Edits to a minibinder against an archaeal DjlA-domain protein

The target was an archaeal protein annotated as containing a co-chaperone DjlA N-terminal domain, and the binder was a 75-residue helical miniprotein. All structures and outcomes described here were computed, and none was measured in an experiment.

Target sequence: MSALFPDGLVHRSPQELVRYAEVLVFIAAADGELVREEIAIIEAMMGRVMLHPESRVTVRSGFEQPIPLEQSLADLEPALVRYILRDAALVAAVDGDYDNKELRALRKIAKAAEVSTAQLSNLLDWVAEGWNWFEKGLNLLEE

Starting binder sequence: MDPKVQFLFFKLIFMLLYLARSSKHGGSGDEDDVKKVIKQLEALIEALKNSNDFDPEEVEYQASGLEDVIEILKN

Co-folded model of the target and the binder:
């Protein structure tokens, strides 16, 4: 079982998965209002982890005013927070460069996940490599 | 979750990130790219619904999320 894949999220309680999604909303909204495409990312991730529709309504209520990060992370196991951190780093990559607010938030999540600064750096490198892989694919298939 | 479906979800996430990045930096996403992403979403939904390997209730939850994404992208 790989900790890098979302398998560890699909068996979490609805309450834990709401907290997961709340953190993603916080990250996406860190630099301003959510754009349509960021909302789409959050909806896709809620669906992938099979978040119950009523719980999705709860998460959507925070789109205009995100739940404070500290509240969403409170009392969560570090193992769950590691999945949250991985996916938060993916969401934060939308701007191309991580701004200071996103980096501060990612460091707080990493602390709750018991992930070191070096491990966080490795995660961010992994996300950048994923982007490079994706962009190469676009160029190979486009004329 | 089927590894093929999981991989397609990760690919989709990067496609959505690509659209979001274009929207934030250019003011609007490429409409042709949005249509391509919607087509991939429709294919993924069909693949999920046709799979015999998944619990039907779980498929319904995942497919509903993808259908919501399609609705958002069309608006």
């Amino acid at each position: 079982m790989s900790a890098l894949f979302p398998d560890g999220l699909v068996h979490r309680s609805p309450q834990e998965l709401v907290r997961y999604a709340e953190v993603l909303v916080f990250i996406a909204a860190a630099d301003g209002e959510l754009v349509r495409e960021e909302i789409a990312i959050i909806e896709a991730m809620m669906g992938r982890v099979m978040l119950h529709p009523e719980s999705r309504v709860t998460v959507r209520s925070g789109f205009e005013q995100p739940i404070p990060l500290e509240q969403s992370l409170a009392d969560l196991e570090p193992a769950l927070v590691r999945y949250i951190l991985r996916d938060a780093a993916l969401v934060a990559a939308v701007d191309g460069d991580y701004d200071n607010k996103e980096l501060r938030a990612l460091r707080k999540i990493a602390k709750a996940a018991e992930v070191s600064t070096a491990q966080l750096s490795n995660l961010l490198d992994w996300v950048a490599e994923g982007w490079n892989w994706f962009e190469k694919g676009l160029n190979l298939l486009e004329e | 979750m089927d590894p093929k479906v999981q991989f397609l979800f990760f690919k989709l996430i990067f496609m959505l990130l690509y659209l979001a990045r274009s929207s934030k930096h250019g003011g609007s996403g490429d409409e042709d790219d949005v249509k391509k992403v919607i087509k991939q979403l429709e294919a993924l939904i069909e693949a999920l619904k046709n799979s015999n390997d998944f619990d039907p209730e779980e498929v319904e939850y995942q497919a509903s999320g993808l259908e919501d994404v399609i609705e958002i992208l069309k608006n």

The site was largely helical, with a hydrophobic surface formed by target I41, M45, L90, V94, W131 and F134. Binder helix 1 lay along it, with its far end reaching the acidic target residues D31, E37 and E38. Binder helix 3 ran alongside, from target M50 and H52 past A44 and A40 to R36. Each trial was built on, and compared with, the best design so far, called the incumbent.

Trial 1, I72F, made the modelled interaction much weaker. Binder I72, in helix 3, had rested against target R36, A40 and E43. With phenylalanine there, no reliable pose emerged. A rigid ring may be too bulky for this spot, though there were no new contacts to check that against.

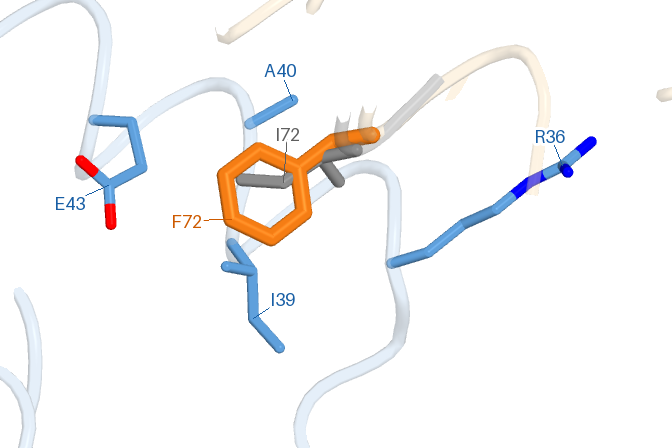
I72F beside target R36, I39, A40 and E43, with the old side chain gray, the new one orange and target residues blue. These views use one predicted model apiece and draw its polar contacts as dashes; some don't hold up in repeat predictions, and the text doesn't count them.

In trial 2, G65T left the modelled interaction essentially unchanged. Binder G65, in helix 3, had only grazed the target, whereas threonine packed on target G47 and hydrogen-bonded to R56. However, binder Q6 and F10 lost target F5, and binder F9 lost target R48, so gains and losses may have cancelled.

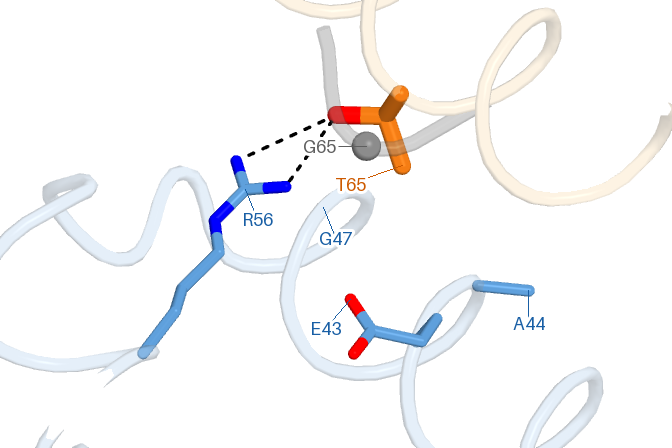
G65T with target E43, A44, G47 and R56.

Trial 3 introduced V34W, and the modelled interaction weakened. This valine in binder helix 2 had hardly reached target R36, and the variant could not be placed with confidence. Tryptophan might have disturbed the binder's own packing, but the contacts offered no explanation.

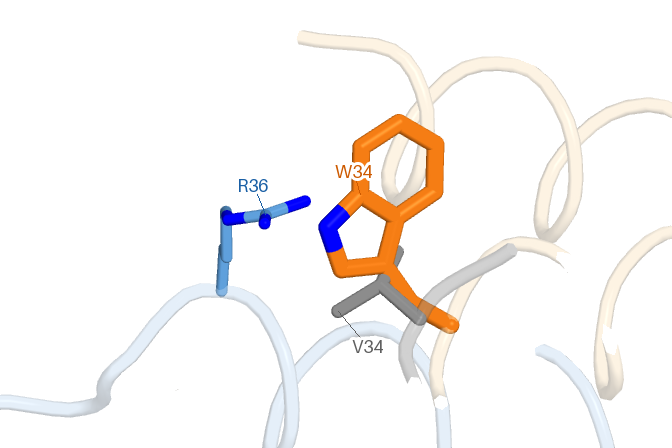
V34W with target R36.

Trial 4, L16W+E58W+S64W+L73D, also gave a weaker modelled interaction. In binder helix 1, W16 added target E37 to the leucine's contacts with A40 and I41. In helix 3, W58 stayed on target M50, W64 traded a hydrogen bond to target R56 for packing on P53 and R56, and D73 replaced a backbone hydrogen bond to target R36 with a salt bridge. Binder Q6, Y61 and Q62 lost some packing. The tryptophans may have crowded the interface, but no edit could be blamed individually.

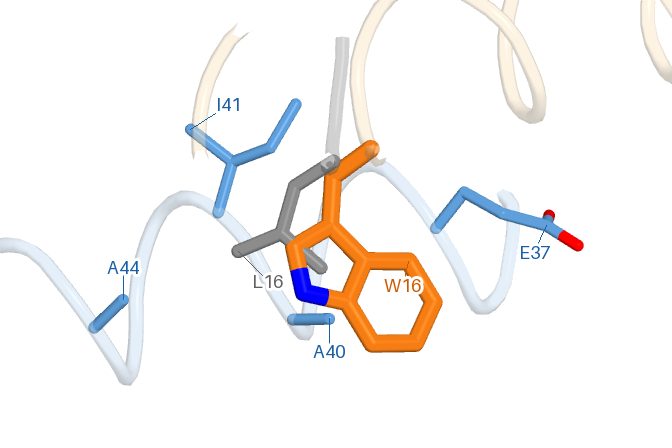
L16W with target E37, A40, I41 and A44.

With F9Y in trial 5, the modelled interaction became much stronger, and this design became the incumbent. Both rings, early in binder helix 1, packed on target R48. Tyrosine keeps an aromatic face for the arginine and adds a hydroxyl, which plausibly suits a polar neighbourhood. Still, no new hydrogen bond appeared, and binder Q62 lost its bond to the R48 backbone, so the contacts did not explain the size of the gain.

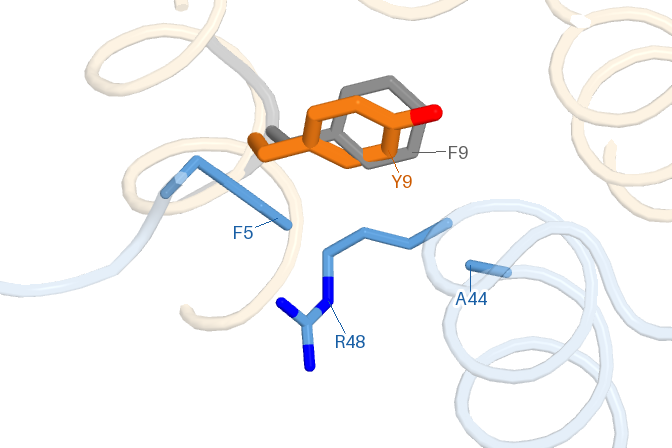
F9Y with target F5, A44 and R48.

Trial 6, V69A, strengthened the modelled interaction and was carried forward with F9Y. The valine in binder helix 3 had touched target A40, E43 and A44, while alanine touched only A40. Elsewhere, binder L66 reached target A44, Q62 reached R48 and F10 reached G130, although L17, A20 and R21 gave up some packing. A smaller side chain probably let the helices settle together more comfortably.

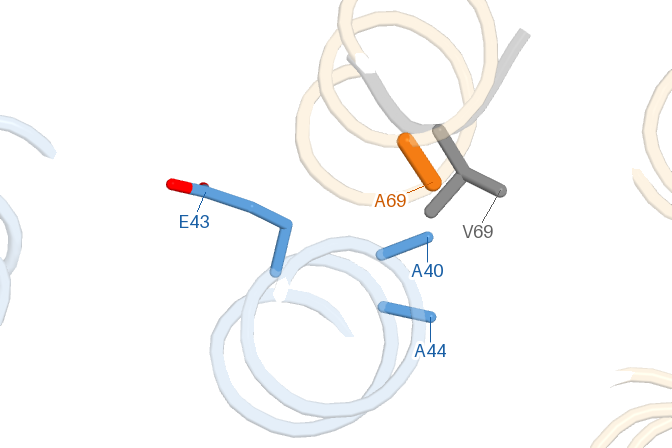
V69A with target A40, E43 and A44.

F14W, in trial 7, made no appreciable difference to the modelled interaction. Binder F14, midway along helix 1, had packed on target G130, W131 and F134, and the larger indole also reached L90. Nearby packing was reshuffled, with binder L17 gaining target L90 and binder F7 losing target W133. This hydrophobic patch seemed to accept either ring, and the incumbent stayed.

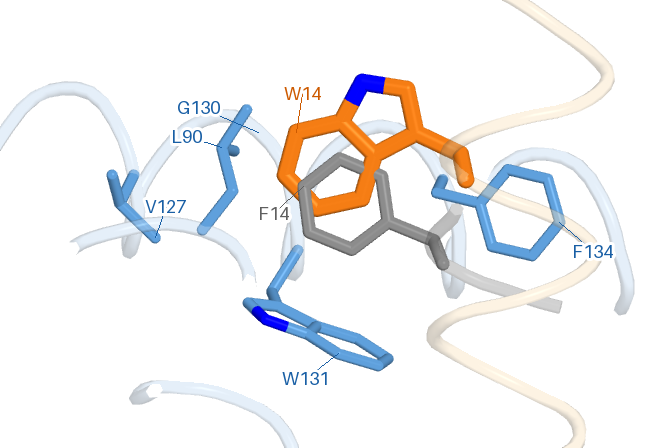
F14W with target L90, V127, G130, W131 and F134.

The modelled interaction held steady in trial 8, with I72T. Binder I72 by then lay against target R36 and I39, and threonine kept both contacts, with some packing gained and lost elsewhere. Like isoleucine, threonine is branched near the backbone. Set beside I72F, this suggested that a compact shape mattered more here than hydrophobicity.

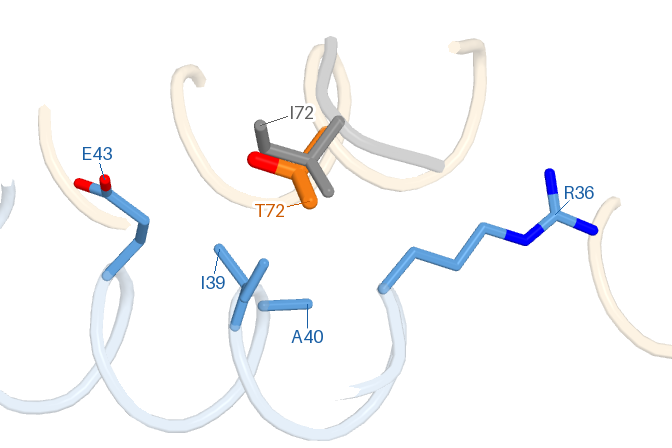
I72T with target R36, I39, A40 and E43.

Trial 9 combined F14H+Y61S+S64Y+L73A, and the modelled interaction weakened sharply, leaving no trustworthy pose. Histidine put a smaller, polar ring on the hydrophobic patch. Serine removed the binder tyrosine that had packed on target M50, H52 and P53 and hydrogen-bonded to H52. Binder position 64 lost the serine that had bonded to target R56, and alanine shortened the leucine that had covered target E37 and A40. Any of these could have contributed.

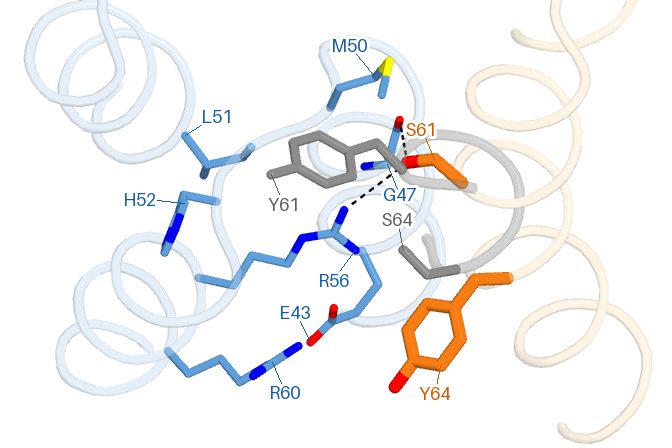
Y61S+S64Y with target M50, H52, R56, R60 and nearby residues.

In trial 10, A69L produced a weaker modelled interaction. Leucine reached target A44 as well as A40, but the pose shifted, and binder Q6, F7 and F10 lost packing even as Y9, I13 and R21 gained some. With alanine favored over both valine and leucine, the likeliest reading was that extra bulk at binder position 69 wedged helix 3 out of place.

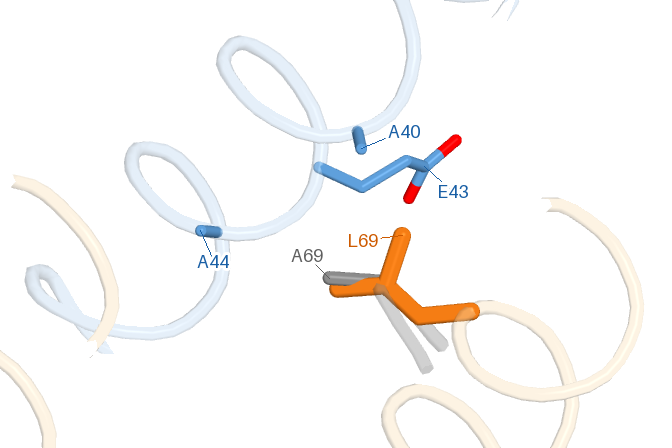
A69L with target A40, E43 and A44.

Trial 11, K36R, neither strengthened nor weakened the modelled interaction. Neither side chain at this position in binder helix 2 made lasting contact with the target. The charge was preserved, and small packing losses at binder Q6 and F10 had no evident cost.

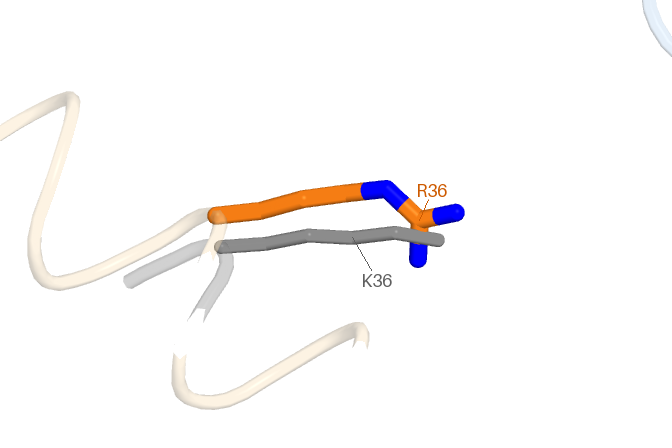
K36R, with no target residue close enough to be drawn.

Q6D+F14W+Y61R+G65A, in trial 12, gave a stronger modelled interaction, and the whole set joined the incumbent. Binder Q6, at the start of helix 1, had packed on target A3 and L4. Aspartate kept A3, hydrogen-bonded to the L4 backbone and formed a salt bridge with target R48. Binder W14 again reached target L90. Binder R61 gave up the tyrosine's packing on target P53 and hydrogen bond to H52, but still lay along M50 and H52 and bonded to the M50 backbone. Binder A65 set its methyl against target R56, and alanine also generally favors a helix more than glycine does. The salt bridge was an appealing explanation, but only F14W had been tried alone, without effect, so the gain belonged to the combination.

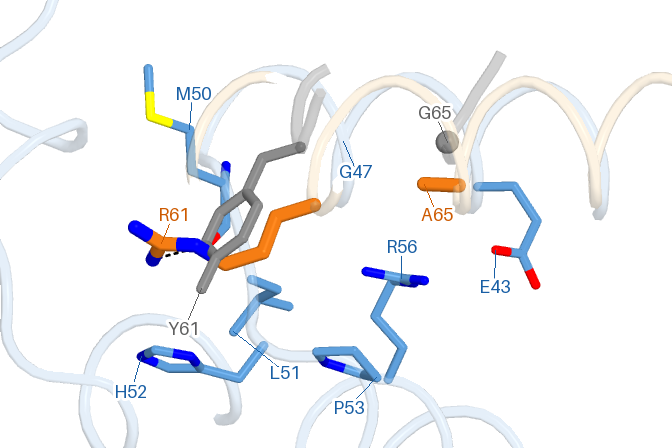
Y61R+G65A with target G47, M50, H52, P53, R56 and nearby residues.

Trial 13 brought in E57K, and the modelled interaction stayed about the same. The glutamate in binder helix 3 had just brushed target H52, and lysine found no steady partner. Binder D6 and R61 lost their hydrogen bonds to the backbone of target L4 and M50, which suggested that those bonds were not essential.

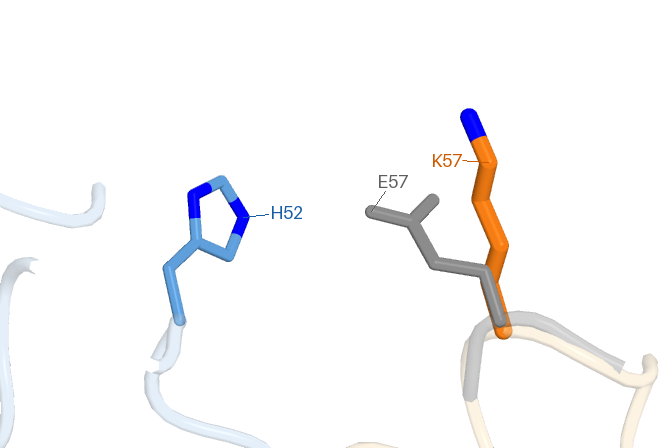
E57K with target H52.

The modelled interaction grew weaker in trial 14, with Y9E. Glutamate at binder position 9 still packed on target R48 but formed no salt bridge, and binder Q62 slipped off target M50. Opposite charge was apparently no substitute for the tyrosine ring, perhaps because binder D6 already paired with that arginine.

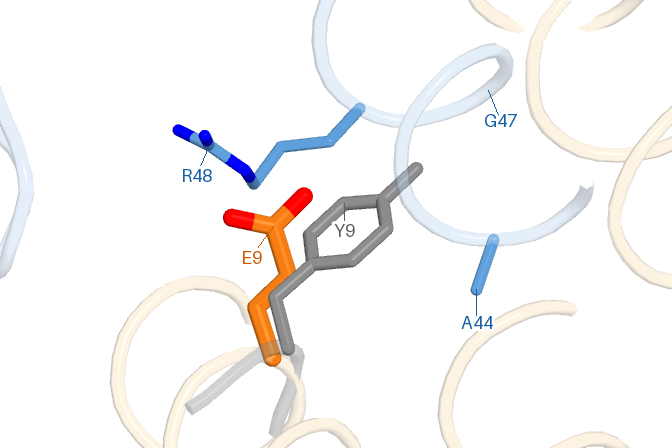
Y9E with target A44, G47 and R48.

K11I, in trial 15, had no real effect on the modelled interaction. The lysine in binder helix 1 had no persistent target contact, and isoleucine only skimmed target W133, probably too lightly to bury useful surface.

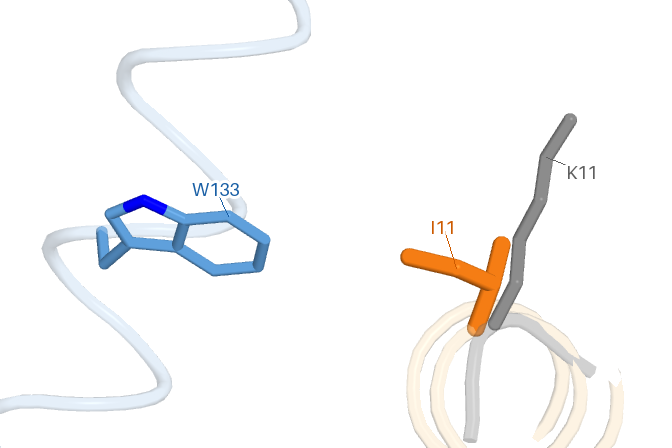
K11I with target W133.

In trial 16, V37T left the modelled interaction where it was. This position in binder helix 2 had no regular contact with the target before or after, and the two side chains are similar in shape.

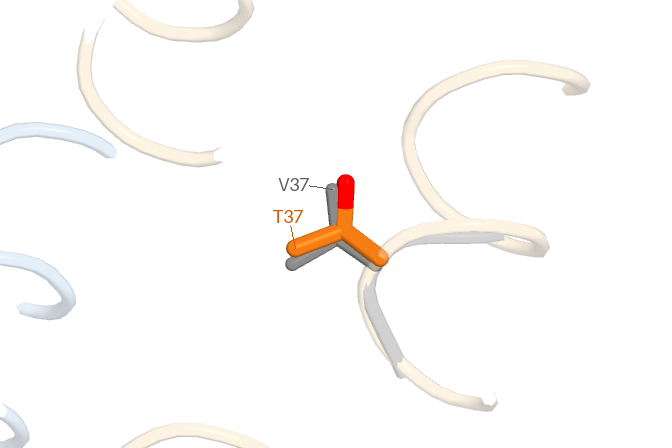
V37T, with no target residue near enough to be drawn.

Trial 17 repeated I72T on the newer incumbent, and the modelled interaction was again unchanged. Threonine packed on target R36 and I39 as isoleucine had, and the edit was not kept.

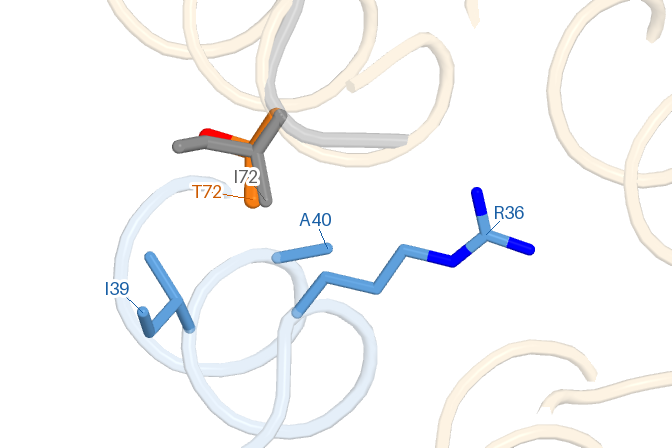
I72T with target R36, I39 and A40.

The best design overall came from trial 12 and carried Q6D+F9Y+F14W+Y61R+G65A+V69A. Its modelled interaction was much stronger than that of the starting binder, and its interface was predicted with confidence.

Final binder sequence: MDPKVDFLYFKLIWMLLYLARSSKHGGSGDEDDVKKVIKQLEALIEALKNSNDFDPEEVERQASALEDAIEILKN

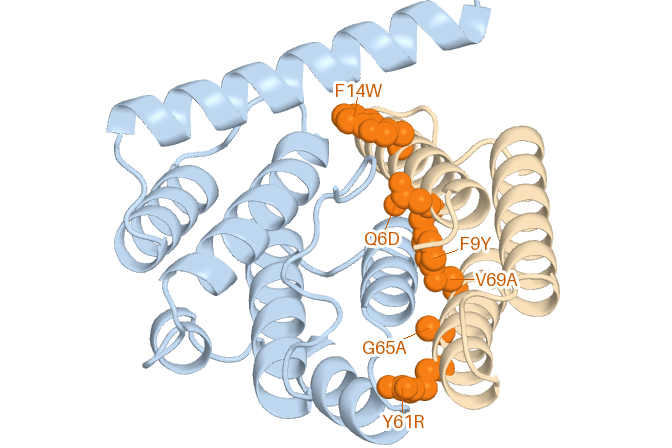
The final complex, with the target pale blue, the binder pale orange and side chains that differ from the start as orange spheres.

For this target, the predictions favored a hydrophobic face on binder helix 1, with phenylalanine or tryptophan at position 14 against target G130, W131 and F134. Binder F10, I13, L17 and Y18 completed that face, and S23 and K24 met the target's acidic residues, though none of these was varied. The clearest preference was for tyrosine at binder position 9, against target R48, over both phenylalanine and glutamate.

On binder helix 3, the predictions favored alanine at position 69, facing target A40, and a compact isoleucine or threonine at 72. Binder S64 and D68 supplied polar partners for target R56 and R60, while D6, R61 and A65 were supported only as a group with W14. Edits at binder positions 11, 36, 37 and 57 offered no predicted gain. The main thing to avoid was added bulk, in particular leucine at 69, phenylalanine at 72 and tryptophan at 34.